# Tuning a minibinder against a Cryobacterium DUF3499 protein

The target is a DUF3499 family protein from Cryobacterium.

Target sequence: MTFRPCSRVACLEPSVATLTFDYGESLAVLGPLSGRKEPHSFDLCSRHAERTRAPQGWQLMRHRLLADDPDSVR

Starting binder, the first running best: SSPRERLRRFVRRNLGPRARIVAAMGADDIDLRFSLAVQFLRADGRRHLLRKFRRFVLRNMGSKAREYAAYIDRALQ

Modelled complex:
């Protein structure tokens, strides 16, 4: 499993989610951590993923995340 | 003007089409706004602009300046 830290400055927690953006639809998508780091994506730990909010004028789509508990890999 | 307003202006002037999402996502979270801006510039290969951003941060972000500059340095590595 590839480890990538949370992209938010001052955060050292491992990432569990990937945030991406669709400018044509004004849509932010928060989904499971992508298999590889994608350009123009933003990886987040569980805390910052849960605190992500839709910007004004945008929609936020949340996919199910399986990382409720960092220790719960099975 | 405040550090928050100066950062908003820097993003507006320098992030092109990404400036809108950075401003919207970081409306109440200056750390998030900063982080998004850096990661987009990194992904776009804008190394000169990242160096400009580092100088801006050191002059404008007060107590956050060192941490923000270090973050930019990691993005440049």
């Amino acid at each position: 499993m590839t480890f990538r830290p949370c992209s938010r400055v001052a955060c050292l927690e491992p990432s569990v989610a990937t945030l991406t953006f669709d400018y044509g639809e004004s849509l932010a998508v928060l989904g499971p951590l992508s298999g590889r780091k994608e350009p123009h994506s933003f990886d987040l730990c569980s805390r910052h993923a849960e605190r992500t909010r839709a910007p004004q004028g945008w929609q936020l789509m949340r996919h199910r995340l399986l990382a409720d508990d960092p220790d719960s890999v099975r | 003007s405040s550090p928050r307003e100066r950062l908003r202006r820097f993003v507006r002037r320098n992030l092109g089409p990404r400036a809108r999402i950075v401003a919207a996502m970081g409306a109440d979270d200056i750390d998030l706004r900063f982080s998004l801006a850096v990661q987009f510039l990194r992904a776009d290969g804008r190394r000169h602009l990242l160096r400009k951003f580092r100088r801006f941060v050191l002059r404008n972000m007060g107590s956050k300046a060192r941490e923000y500059a270090a973050y930019i340095d990691r993005a440049l590595q």

Every structure and binding effect here is computed rather than measured.

## D29A and Y71I

Q: The binder's Asp29 forms a salt bridge with target Arg8, while Tyr71 touches target Ser7 and Val9 and hydrogen-bonds to Ser7's backbone. Do D29A and Y71I damage the interface?

A: Yes, predicted binding suffers badly. No reliable complex emerges. Alanine cannot pair with arginine, nor isoleucine supply tyrosine's hydrogen bond, but either change could be responsible.

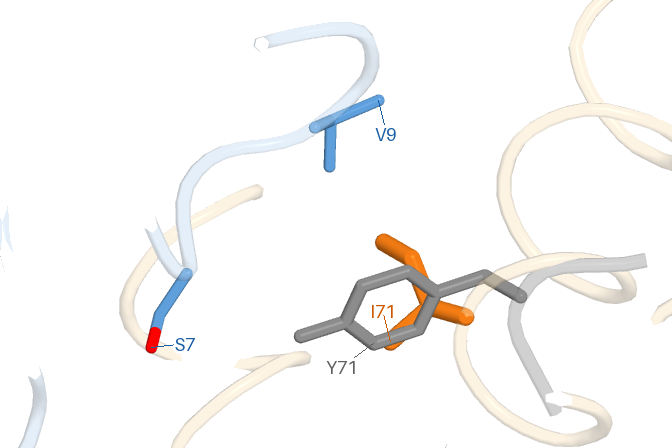
Y71I beside Ser7 and Val9, with the old side chain gray, the new one orange and target residues blue. Each close-up shows one of several predicted models, with close polar atoms joined by dashes; a bond that most other predictions lack is treated as absent in the text.

## S35P and D44V

Q: Binder Ser35 touches target Arg8 and Phe42 and hydrogen-bonds to Val9's backbone; binder Asp44 hydrogen-bonds to target His40. Should S35P with D44V be avoided?

A: Yes, predicted binding drops sharply. The binder cannot be placed reliably. Both polar side chains are gone, and proline may distort helix 3.

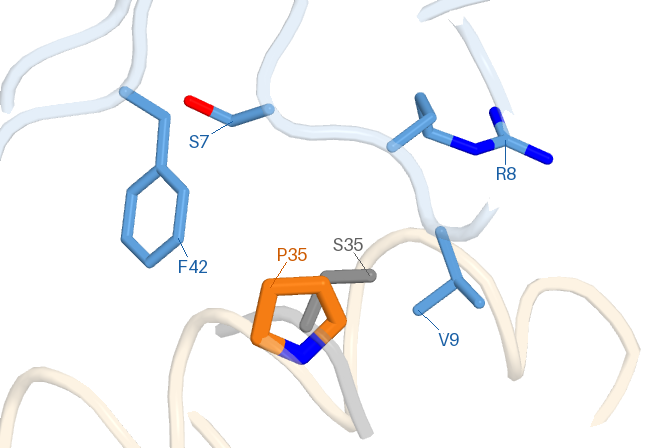
S35P with target Arg8, Val9 and Phe42.

## R18Y and A43G

Q: Binder Arg18 packs against and hydrogen-bonds to target His40; binder Ala43 touches target Pro39 and His40. Is the R18Y/A43G variant worse than the running best?

A: No, it is predicted to be better and becomes the running best. Tyr18 keeps both His40 interactions and reaches target Tyr23. Gly43 hardly makes contact, but binder Asp44 gains a backbone hydrogen bond to His40. These gains may outweigh binder Asp31 and Ser35 losing target Arg8.

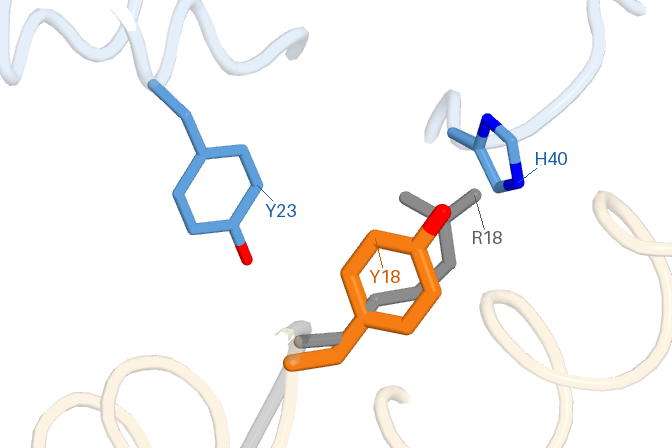
R18Y with target Tyr23 and His40.

## P17A and Q39E

Q: Binder Pro17, in a loop, has no lasting target contact; Gln39 rests on target Phe42. How does P17A with Q39E fare?

A: It fares worse in the prediction. Ala17 grazes target Tyr23, while Glu39 keeps Phe42 and adds a salt bridge to target Lys37. These contacts don't explain the decline.

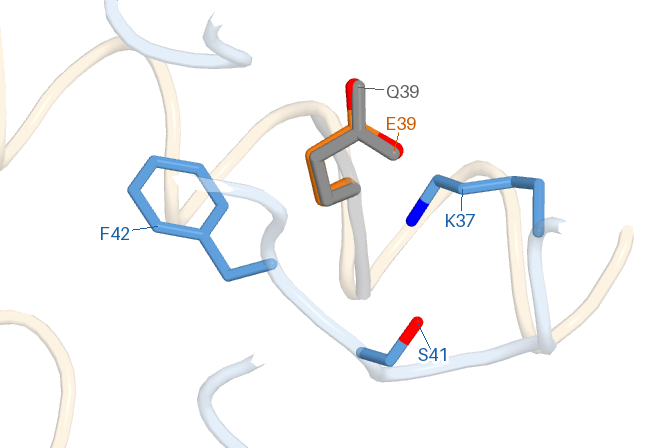
Q39E with target Lys37 and Phe42.

## I21P and D44V

Q: Binder Ile21 packs against target Phe21, Tyr23, Pro55 and Trp58, and Asp44 hydrogen-bonds to target His40. Is the binder weaker after I21P and D44V?

A: Yes, it is expected to bind far worse. The binder shifts: its Pro21 touches only Pro55, Val44 trades His40 for Tyr23, and Tyr18 loses its contacts. Proline probably disturbs helix 2, and a regained salt bridge to target Arg8 doesn't compensate.

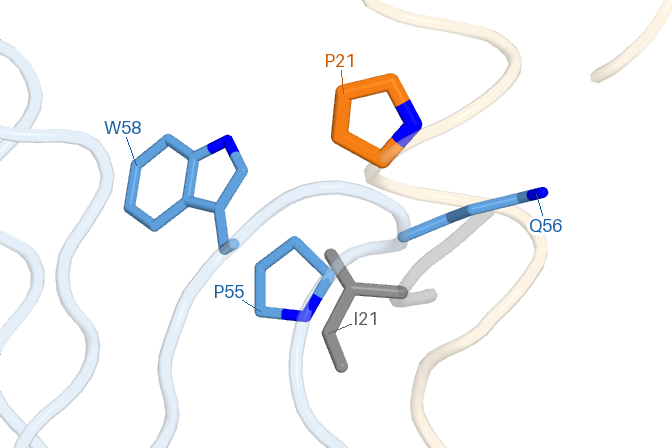
I21P with target Pro55, Gln56 and Trp58, the old binder laid onto the new pose.

## S35R, L36F and D44E

Q: Binder Ser35 hydrogen-bonds to target Val9's backbone, Leu36 touches target Phe21 and Phe42, and Asp44 hydrogen-bonds to target His40. Do S35R, L36F and D44E harm the interface?

A: Yes, modelled binding suffers severely. No dependable arrangement appears. All three side chains grow, so crowding is plausible.

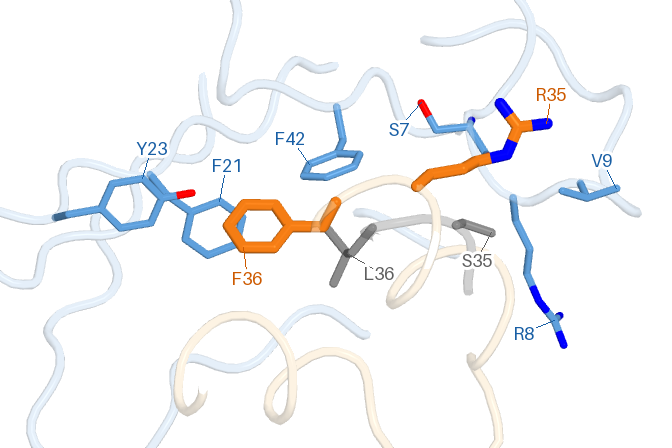
S35R and L36F with target Val9, Phe21 and Phe42.

## A24K and L32N

Q: Binder Ala24 touches target Pro55, and Leu32 touches target Phe42. Should A24K with L32N be avoided?

A: Yes, predicted binding drops. Lys24 still meets Pro55, but Asn32 leaves Phe42 and only brushes target Arg8. Losing leucine's hydrophobic cover over that ring is a likely cost.

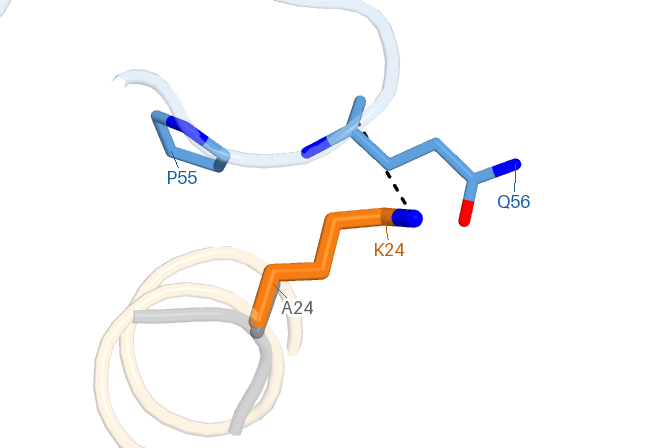
A24K with target Pro55 and Gln56.

## D29V, Q39I and Y71F

Q: Binder Asp29 pairs with target Arg8, Gln39 touches target Phe42, and Tyr71 hydrogen-bonds to target Ser7's backbone. Is the D29V/Q39I/Y71F variant worse?

A: Yes, far worse by prediction. No trustworthy complex forms. As with D29A, the Arg8 salt bridge becomes impossible, which makes it a suspect, though both variants also change Tyr71.

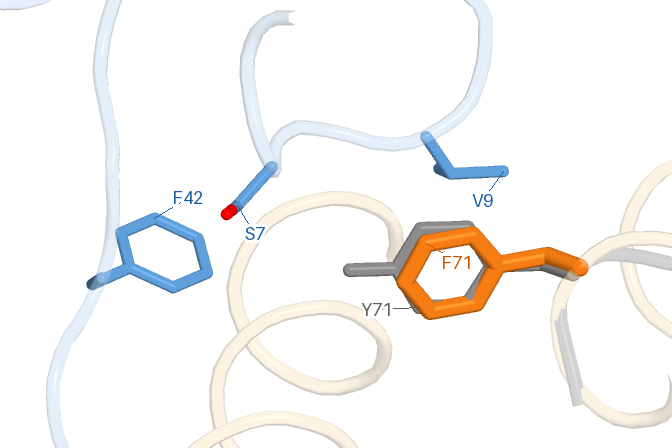
Y71F with target Ser7 and Val9, the variant laid onto the earlier design's pose.

## D31E and E67I

Q: Binder Asp31 touches target Val9, and Glu67 touches target Val9 and Ala10. How does D31E with E67I fare?

A: About equally in the prediction, so the running best stands. The longer Glu31 keeps Val9 and forms a salt bridge with target Arg8, while Ile67 keeps only Ala10. The effects may be small or may cancel.

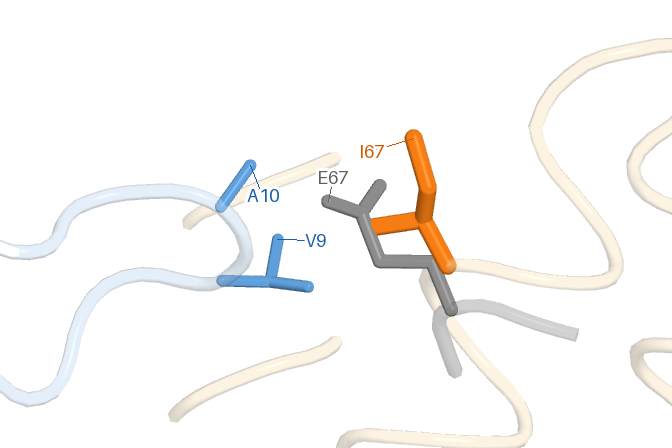
E67I with target Val9 and Ala10.

## G43P and Y68H

Q: Binder Gly43 skims target Pro39 and His40, and Tyr68 rests on target Val9. Is the binder weaker after G43P and Y68H?

A: Yes, it is predicted to bind worse. Pro43 packs against Pro39 and His40, and His68 keeps Val9. However, binder Asp44 loses its backbone hydrogen bond to His40, and binder Glu67 loses Val9. Proline may strain helix 3.

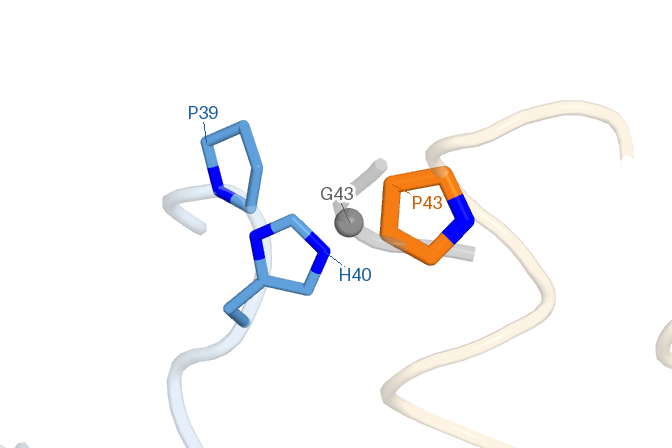
G43P with target Pro39 and His40.

## P17Y, F40H and Y68M

Q: Binder Pro17 makes no steady contact, Phe40 sits against target Phe21, Tyr23 and His40, and Tyr68 touches target Val9. Do P17Y, F40H and Y68M damage the interface?

A: Yes, predicted binding suffers greatly. The binder's placement becomes uncertain. The more polar histidine may suit that aromatic cluster poorly, though the other changes could contribute.

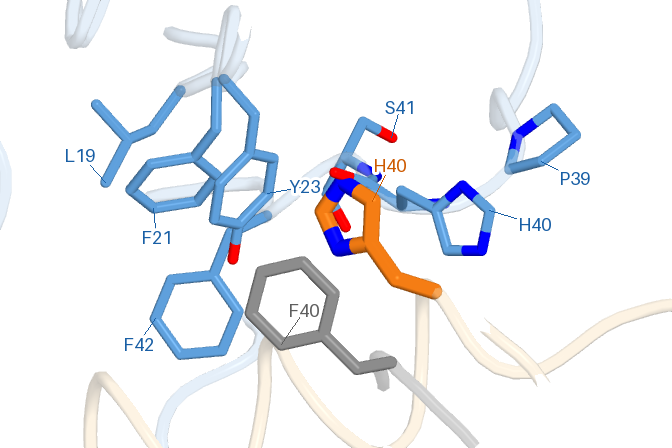
F40H with target Phe21, Tyr23 and His40, the variant laid onto the earlier design's pose.

## L36F, Q39L and F40H

Q: Binder Leu36 and Gln39 touch target Phe42, while Leu36 and Phe40 touch target Phe21. Should L36F, Q39L and F40H together be avoided?

A: Yes, expected binding falls steeply. No convincing complex emerges. L36F and F40H each recur from a poorly faring variant, suggesting that this stretch of helix 3 is sensitive to shape and polarity.

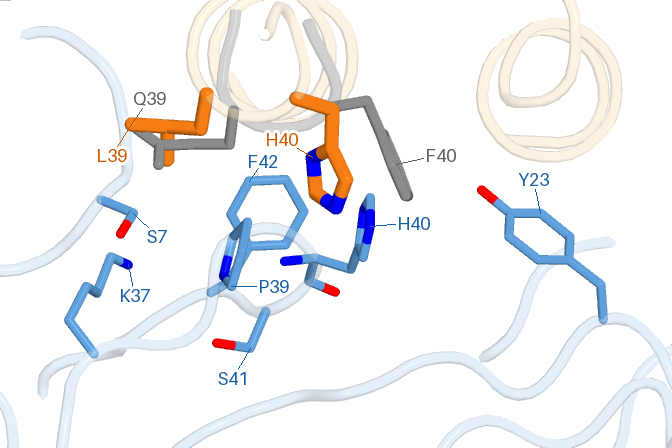
F40H and Q39L with target Tyr23, His40 and Phe42.

## F10W and M25F

Q: Binder Phe10, in helix 1, has no steady target contact; Met25 touches target Phe21 and Pro55. Is the F10W/M25F variant worse?

A: No, it is predicted to be better and becomes the running best. Trp10 likewise makes no lasting contact, while Phe25 adds target Ala28 and Trp58. Its broad ring plausibly fills this hydrophobic patch better, although Trp10 could help indirectly. Binder Asp44 loses its backbone hydrogen bond.

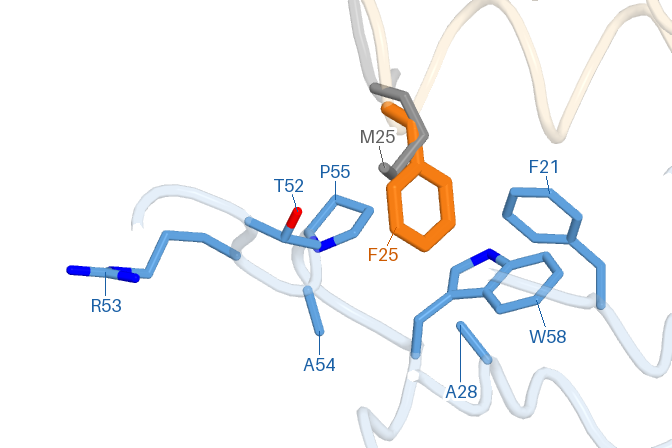
M25F with target Phe21, Ala28, Pro55 and Trp58.

## I30E and Q39M

Q: Binder Ile30 makes no steady contact, and Gln39 touches target Phe42. How does I30E with Q39M fare?

A: Predicted binding is about equal, and neither change is kept. Glu30 stays out of contact, while Met39 spreads across target Phe21, His40, Ser41 and Phe42. Possibly offsetting this, binder Tyr18 loses its His40 hydrogen bond and binder Tyr71 its packing against target Ser7.

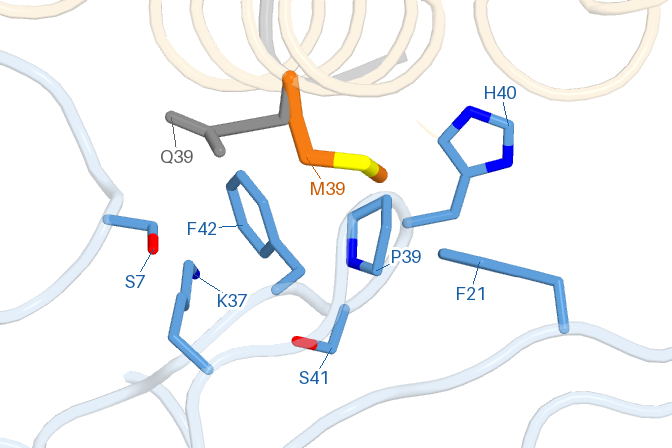
Q39M with target Phe21, His40, Ser41 and Phe42.

## L36V and F40V

Q: Binder Leu36 touches target Phe21 and Phe42; Phe40 touches target Phe21, Tyr23 and His40. Is the binder weaker after L36V and F40V?

A: Yes, it is modelled to bind far worse. Val36 keeps its partners, but Val40 makes only a backbone hydrogen bond to His40, and binder Phe25 loses target Trp58. The smaller side chains probably leave the hydrophobic center underfilled.

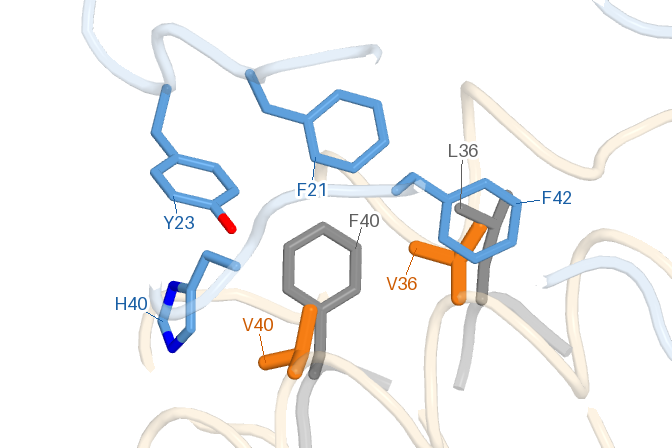
F40V and L36V with target Phe21, Tyr23, His40 and Phe42.

## Y18L and F40H

Q: Binder Tyr18 and Phe40 both touch target Tyr23 and His40, with Tyr18 also hydrogen-bonding to His40. Do Y18L and F40H hurt the interface?

A: Yes, predicted binding suffers. Leu18 keeps only Tyr23. The binder's new His40 touches target Phe21 and hydrogen-bonds to Tyr23, but neither new side chain packs against target His40. Added backbone hydrogen bonds from binder Gly43 and Asp44 apparently cannot replace that packing.

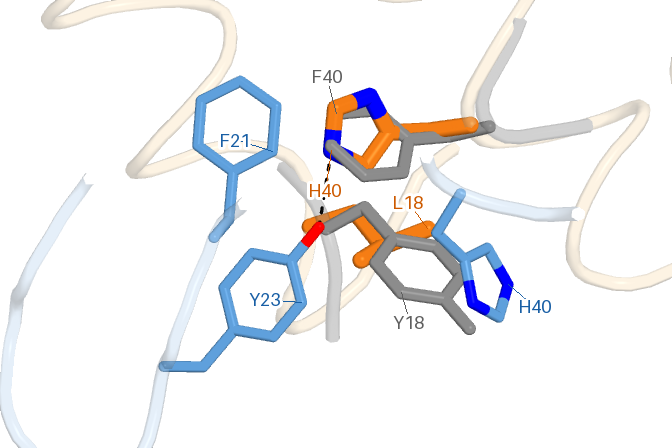
F40H and Y18L with target Phe21, Tyr23 and His40.

## I21V, Q39M and Y71L

Q: Binder Ile21 touches target Phe21, Tyr23 and Trp58, Gln39 touches target Phe42, and Tyr71 touches target Ser7 and Val9. Should I21V, Q39M and Y71L together be avoided?

A: No, they boost predicted binding and enter the running best. Val21 keeps its partners, and Met39 adds target His40 and Ser41. Leu71 retains only Val9, but binder Arg74 now touches target Pro5 and hydrogen-bonds to Cys6's backbone, perhaps because leucine leaves room. Tyr71's hydrogen bond thus looks dispensable, as does Tyr18's, which also disappears. No single change can claim the gain.

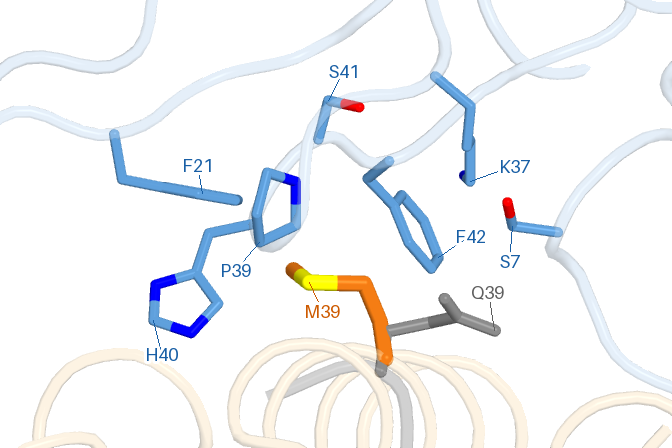
Q39M with target His40, Ser41 and Phe42.

## V21G, D31H and M39K

Q: Binder Val21 touches target Phe21, Tyr23 and Trp58, Asp31 touches target Val9, and Met39 covers target His40, Ser41 and Phe42. Is the V21G/D31H/M39K variant worse?

A: Yes, it is predicted to be far worse. No reliable complex remains. Glycine removes hydrophobic packing and may loosen helix 2, while lysine brings charge beside Phe42.

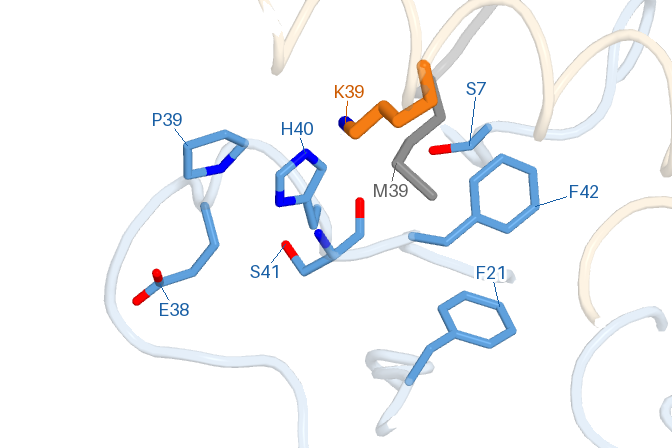
M39K with target His40, Ser41 and Phe42.

## What the target wants

The overall best carries R18Y, A43G, F10W, M25F, I21V, Q39M and Y71L. It is predicted to bind far better than the starting design, with a confidently modelled interface.

Final sequence: SSPRERLRRWVRRNLGPYARVVAAFGADDIDLRFSLAVMFLRGDGRRHLLRKFRRFVLRNMGSKAREYAALIDRALQ

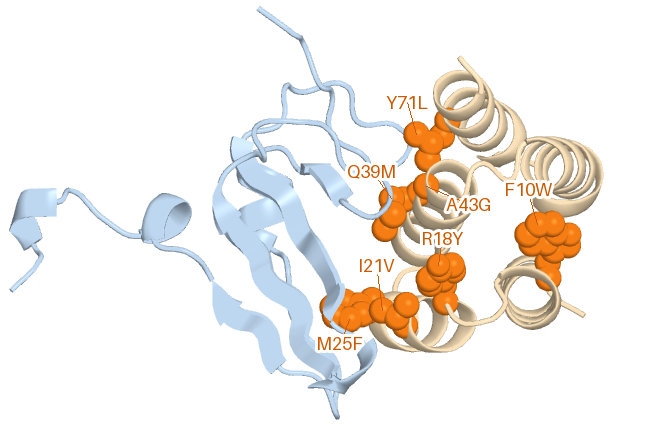
The final complex, with the target pale blue, the binder pale orange and changed side chains as orange spheres.

The predictions favor hydrophobic coverage of target Phe21, Tyr23, Phe42, Pro55 and Trp58. On the binder, that means aromatics at 18, 25 and 40, valine or isoleucine at 21, leucines at 32 and 36, and methionine or glutamine at 39. Binder Phe34, Tyr68 and Leu71 cover target Val9.

Polar contacts complete the favored interface: binder Asp29 with target Arg8, Ser35 with Val9's backbone, Asp44 with His40, and Arg74 with Cys6's backbone.

Because changes always come in groups, individual preferences remain inferences. The predictions argue against prolines in the contacting helices, removing Asp29's charge, resizing Leu36, and making position 40 smaller or more polar. An extra salt bridge is no guarantee of better predicted binding.